# Substitutions in an antibody Fv modelled against a Deinococcus DUF3052 protein

The target is a DUF3052 domain-containing protein from Deinococcus, and the sequence used may represent only one domain.

Target sequence: MHLKPELRIQVFGEPQPTPEEHITGNTTADPDAVVAHAHNQQELEALLPDLRGAIKKNTLIWLLYPKGNKAFHRDTIHTFMRTQGLQGTSMISVDKIWSAMRFKMLD

The site combines a strand surface, including W62, Q87 to S93 and R102, with a helical stretch bearing R74, D75, H78 and R82. Loops add H2, K67, H73 and K96. It therefore offers nonpolar side chains, exposed backbone and considerable positive charge.

The binder is an antibody Fv with heavy and light variable domains.

Starting sequences: VH: EVQLVESGGGLVQPGGSLRLSCAASGFTVSDYNMHWVRQAPGKGLEWVGWIDIEHDVTNYADSVKGRFTISADTSKNTAYLQMNSLRAEDTAVYYCARAIDVTSDSGSLDNYLAYWGQGTLVTVSS VL: DIQMTQSPSSLSASVGDRVTITCRASQDIYSKVAWYQQKPGKAPKLLIYSASTLQSGVPSRFSGSGSGTDFTLTISSLQPEDFATYYCQQDYDMPLTFGQGTKVEIK

Binder residues carry the prefix H: (heavy) or L: (light) and are numbered sequentially along each chain. Unprefixed residues, including the histidines H2, H73 and H78, belong to the target. Each variant is compared with the parent sequence, the best design up to that point. All structures and binding effects described here are predicted by computation and have not been measured.

## 1. H:V57S/H:G107A

H:V57, in CDR-H2, rests against W62 and S90, while H:G107, in CDR-H3, only grazes Q87. Predicted binding is weaker, and the parent sequence is retained. Serine still meets W62 but loses S90, and alanine finds no stable partner. A smaller nonpolar surface at H:57 could explain this, as could the loss of glycine's flexibility; the pair cannot be separated.

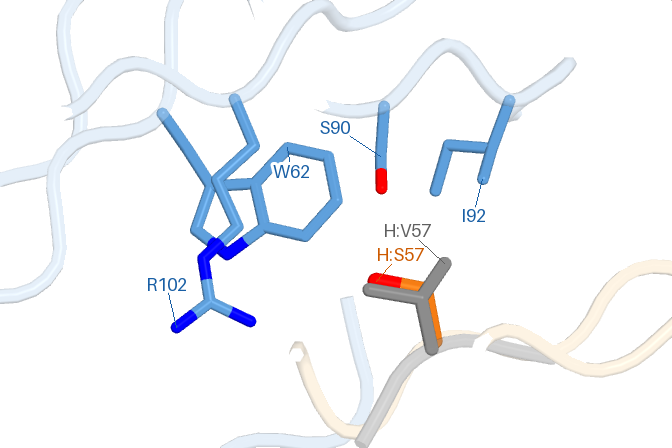
H:V57S with W62, S90, I92 and R102; close-ups show the old side chain in gray, the new in orange and target residues in blue. Each close-up shows one of several predicted models, with close polar atoms joined by dashes; some don't hold up in repeat predictions, and the text doesn't count them.

## 2. H:D105S

H:D105, in CDR-H3, forms a salt bridge with R82. With serine in its place, predicted binding is essentially unchanged, so the parent sequence stands. Serine lies against R82 without pairing charges, and H:S108 gains a hydrogen bond to the G88 backbone. The salt bridge may be worth little, or the new bond may compensate.

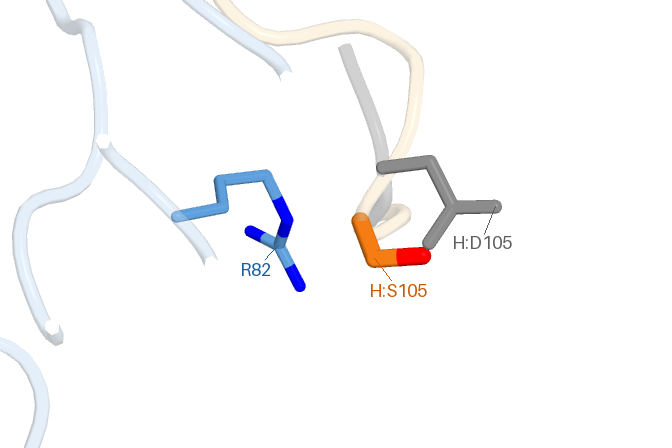
H:D105S beside target R82.

## 3. H:N59H

H:N59, in CDR-H2, touches I92 and hydrogen-bonds to the S93 backbone. The model finds the histidine variant about as likely to bind, and it is not adopted. Histidine preserves both interactions and adds contact with S93, although H:V57 loses S90 and L:Y92 no longer lies against H73. Its ring nitrogens plausibly stand in for the asparagine amide.

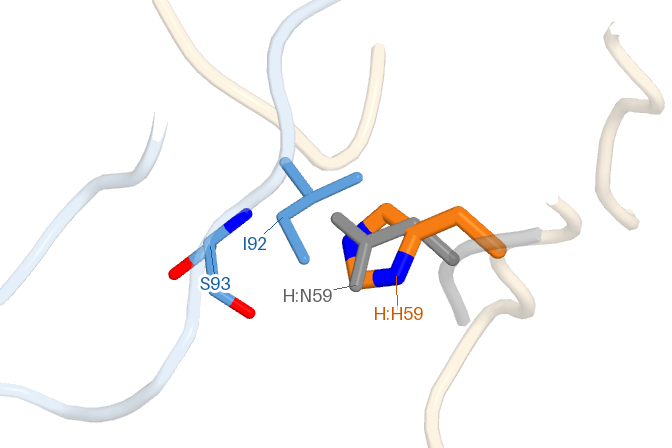
H:N59H with target I92 and S93.

## 4. H:D105G/L:P95M

This variant alters H:D105, the partner of R82, and L:P95, a CDR-L3 residue in marginal contact with S93. The predicted loss is large, and neither substitution is kept. The model cannot place the Fv reliably, so new contacts are unknown. Since serine is tolerated at H:105, the missing charge is an unlikely cause. Introducing glycine or removing proline could each loosen a loop.

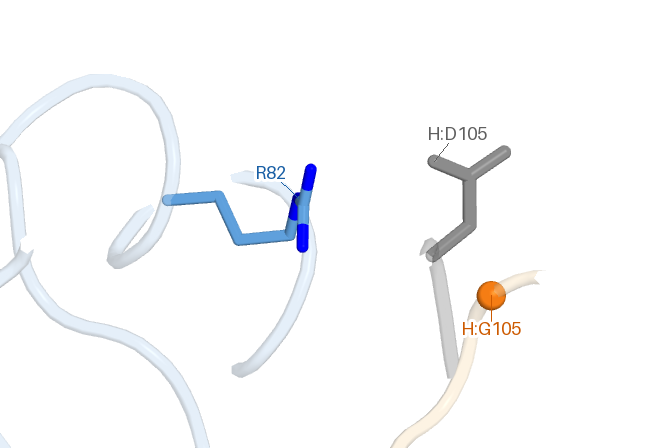
H:D105G near target R82.

## 5. H:N59K

Lysine replaces the asparagine that contacts I92 and the S93 backbone. By the model, the variant is far less likely to bind and is discarded. No dependable binding geometry emerges. Given that histidine is accepted here, lysine's length and full positive charge may be the difficulty, particularly against an already basic surface.

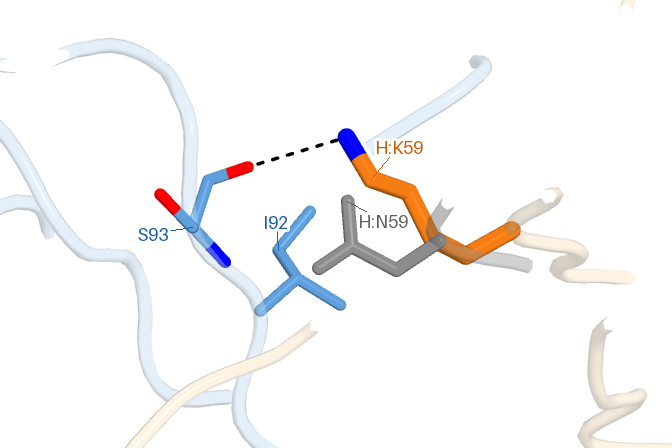
H:N59K with target I92 and S93.

## 6. H:D105E

Glutamate lengthens the acidic side chain paired with R82 by one methylene group. The modelled interface neither improves nor deteriorates, and aspartate stays. H:E105 merely brushes H78, R82 and Q87, forming no salt bridge. As with serine, this suggests that the charge pair is dispensable.

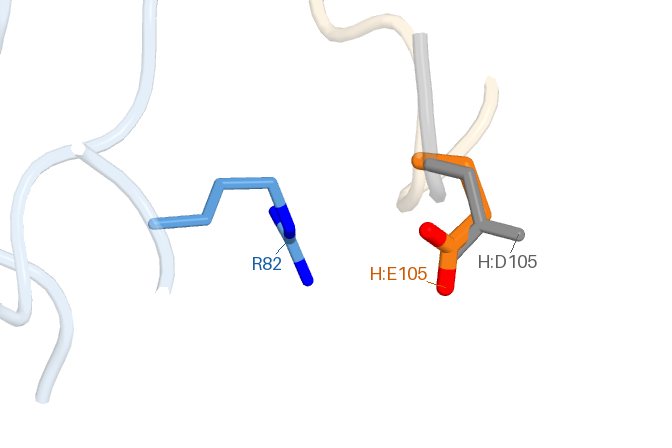
H:D105E beside target R82.

## 7. H:D52N

H:D52, in CDR-H2, hydrogen-bonds to S90, and asparagine offers a similar shape without the charge. Predicted binding holds level, leaving the parent sequence in place. The asparagine makes no persistent contact with the target. The original bond probably contributes little, as is common for polar groups that can bond to water instead.

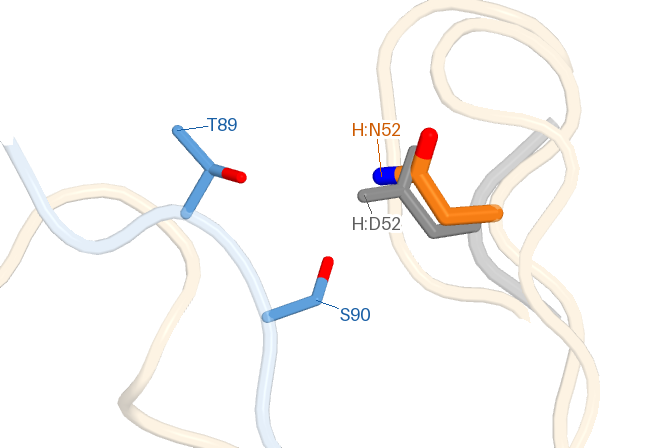
H:D52N with target T89 and S90.

## 8. L:M94Q

L:M94, in CDR-L3, lies against I92 and S93, and its backbone hydrogen-bonds to K67. Glutamine brings a predicted loss and is not carried forward. It keeps contact with I92 and forms a backbone-to-backbone bond with S93, but the K67 bond disappears, as does the bond from H:N59 to S93. A new salt bridge between H:D52 and R102 does not make up the difference. The polar amide probably suits I92 less well than methionine's nonpolar chain.

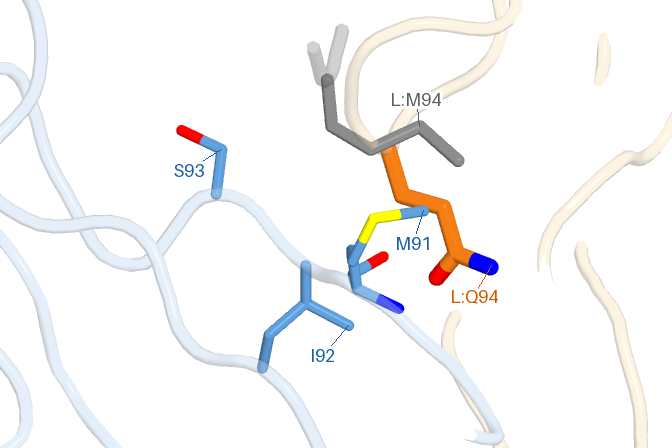
L:M94Q with target M91, I92 and S93.

## 9. H:W50F/H:S108D

H:W50, in CDR-H2, leans on S90, and H:S108, in CDR-H3, hydrogen-bonds to the T89 backbone. Predicted binding is much stronger, and this variant becomes the parent sequence. Phenylalanine meets I92 in place of S90, aspartate only skims Q87, G88 and T89, and H:T58 gains a hydrogen bond to H2. The smaller ring may fit better beside the isoleucine, and an added negative charge may suit the basic site, but this comparison cannot apportion the credit.

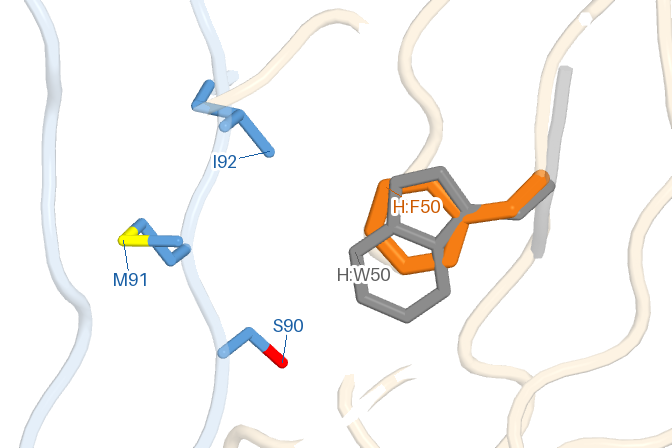
H:W50F with target S90, M91 and I92.

## 10. L:Y30R

L:Y30, in CDR-L1, both touches and hydrogen-bonds to H73. With arginine, the modelled interface improves, and the substitution joins the parent sequence. L:R30 gives up the hydrogen bond but stays against H73 and forms a salt bridge with D75. The gain probably comes from reaching an acidic residue within a largely basic site.

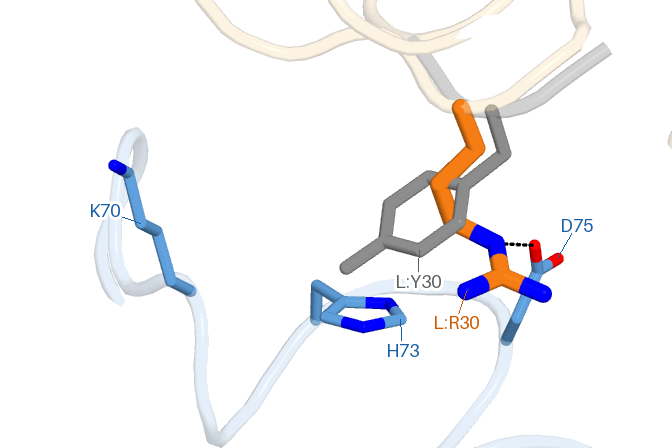
L:Y30R with target K70, H73 and D75.

## 11. H:F50W

H:F50, which contacts I92, reverts to tryptophan while H:D108 and L:R30 remain. The result is a large predicted loss, so phenylalanine is retained. Tryptophan touches both S90 and I92, showing that wider contact need not be better; its larger ring may crowd the strand. This reversion isolates H:50 and supports a major role for phenylalanine in variant 9, while leaving the contribution of H:D108 unresolved.

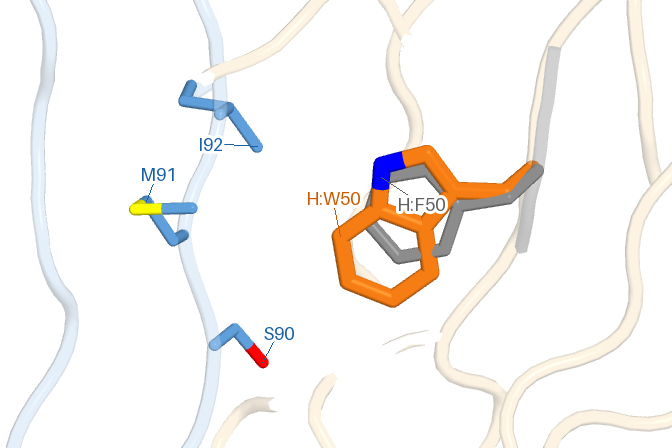
H:F50W with target S90, M91 and I92.

## 12. H:S106A

H:S106, in CDR-H3, makes only glancing contact with H78. Predicted binding shows no appreciable change with alanine, and the parent sequence stands. The new side chain is equally peripheral to H78, which suggests that the serine hydroxyl does little at the interface.

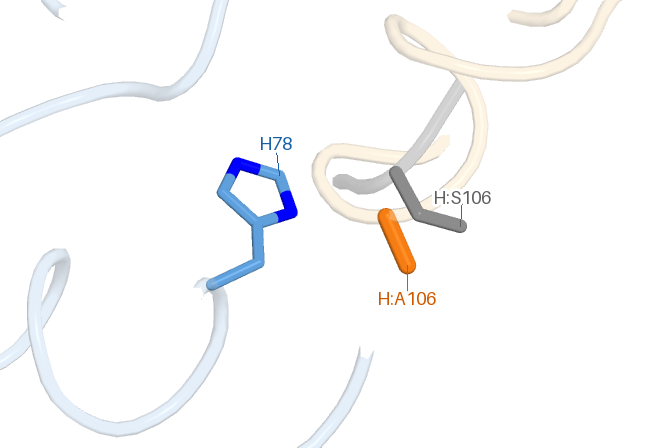
H:S106A near target H78.

## 13. H:D56E/L:Y92F

In the parent sequence, the backbone of H:D56 in CDR-H2 hydrogen-bonds to H2, and L:Y92 in CDR-L3 lies against H73 and R74. The variant is no more or less likely to bind, by the model, and is set aside. Glutamate has no lasting target contact, whereas phenylalanine keeps both of tyrosine's neighbours. L:R30 also settles against D75, and L:K32 against R74. The ring at L:92 seems to matter more than its hydroxyl, although opposing effects of the two substitutions could cancel.

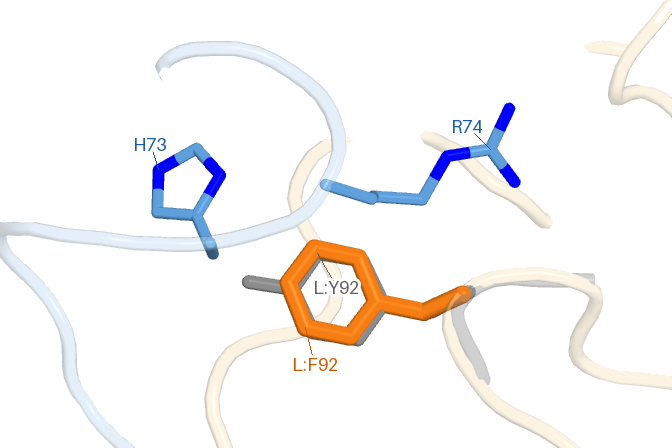
L:Y92F with target H73 and R74.

## 14. H:D105E

Glutamate is now tested in the updated parent sequence, where H:D105 only grazes H78. Predicted binding is about the same, and aspartate is kept. H:E105 lies against R82, forms a salt bridge with it and makes a backbone hydrogen bond to Q87. That these additions bring no gain reinforces the inference that pairing with R82 is of little value.

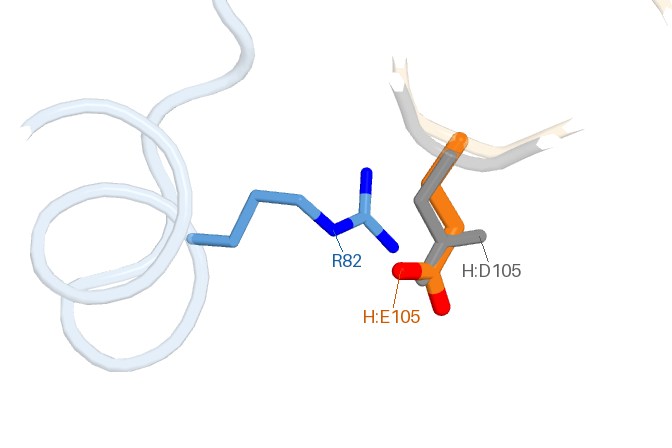
H:D105E with target R82.

## 15. H:T58K/L:P95L

H:T58, in CDR-H2, touches and hydrogen-bonds to H2, while L:P95 has slight contact with S93. The modelled interface deteriorates sharply, and both substitutions are dropped. The Fv has no reliable placement from which to read contacts. Proline removal is shared with variant 4, hinting that L:P95 holds CDR-L3 in shape. Neither variant isolates it, however, and lysine could itself disrupt the contact with H2.

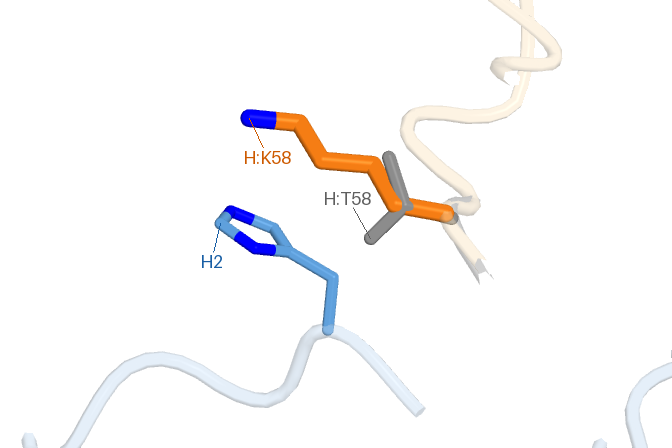
H:T58K near target H2.

## 16. L:M94T

Threonine, short and branched, replaces the methionine that contacts I92 and S93 and bonds to K67 through its backbone. Predicted binding is much weaker, so methionine remains. Threonine touches I92 and hydrogen-bonds to the S93 backbone, but the K67 bond is lost. H:N59 also releases S93, and both H:D62 and L:D1 lose salt bridges with K96. Together with glutamine, this suggests that a long, nonpolar side chain keeps the surrounding contacts aligned.

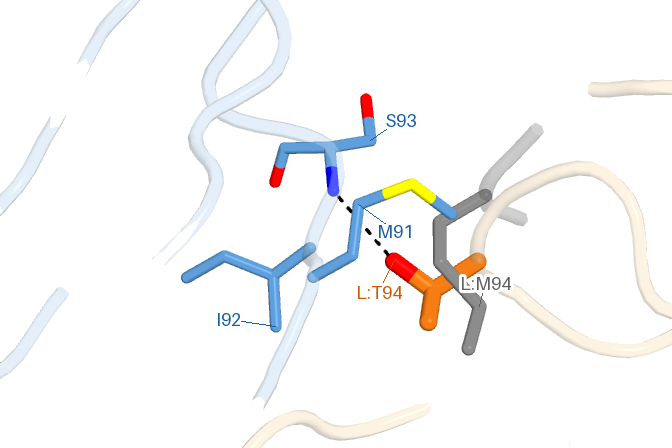
L:M94T with target M91, I92 and S93.

## 17. L:K32Y

L:K32, in CDR-L1, forms a salt bridge with D75 but sits close to the like charge of R74. Tyrosine yields a predicted gain and is carried forward. It lies against R74 and D75 and hydrogen-bonds to the latter. L:R30 adds close contact with D75, and the L:Y92 backbone bonds to R74. Tyrosine probably relieves repulsion while still satisfying D75, which retains its charge partner in L:R30.

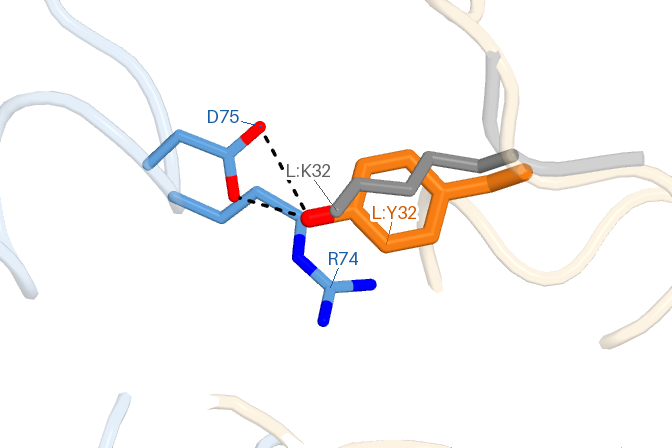
L:K32Y with target R74 and D75.

## The final design and the preferences of the site

The best design carries H:W50F/H:S108D/L:Y30R/L:K32Y. Its interface is modelled with confidence, and its predicted binding is much stronger than that of the starting Fv.

Final sequences: VH: EVQLVESGGGLVQPGGSLRLSCAASGFTVSDYNMHWVRQAPGKGLEWVGFIDIEHDVTNYADSVKGRFTISADTSKNTAYLQMNSLRAEDTAVYYCARAIDVTSDSGDLDNYLAYWGQGTLVTVSS VL: DIQMTQSPSSLSASVGDRVTITCRASQDIRSYVAWYQQKPGKAPKLLIYSASTLQSGVPSRFSGSGSGTDFTLTISSLQPEDFATYYCQQDYDMPLTFGQGTKVEIK

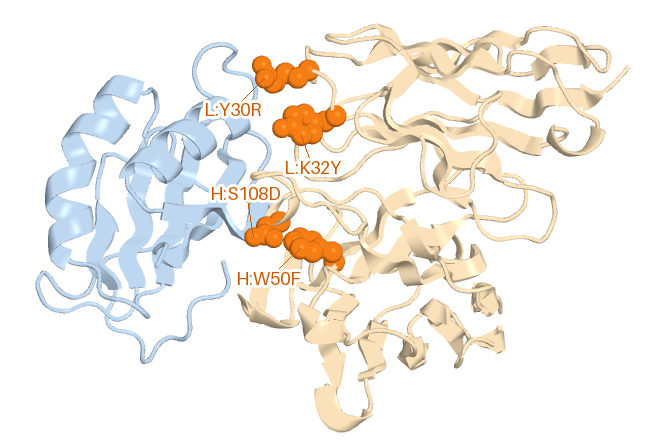
The final complex, with the target in pale blue, the binder in pale orange and side chains that differ from the start as orange spheres.

On the strand surface, the predictions favor closely fitted nonpolar side chains around I92: phenylalanine at H:50 and methionine at L:94. H:N59 bonds to the adjacent S93 backbone, a role histidine can also fill. H:V57 covers W62 and S90, although its value is not isolated. H:H55 against T89 and R102, and H:L109 across H78, G88 to S90 and M101, contribute contacts but remain untested.

Around the helix, the predictions favor arginine at L:30 to pair with D75, and uncharged tyrosine at L:32 to meet both D75 and R74. Either tyrosine or phenylalanine appears acceptable at L:92. The salt bridges from H:D110 to R74, L:D93 to K67 and H:D62 to K96 complement the site's positive charge, though none is probed directly. H:52, H:105 and H:106 tolerate the single substitutions tried.

The predictions disfavor tryptophan at H:50, lysine at H:59 or L:32, and glutamine or threonine at L:94. More tentatively, they favor keeping L:P95, since both variants lacking it show large predicted losses.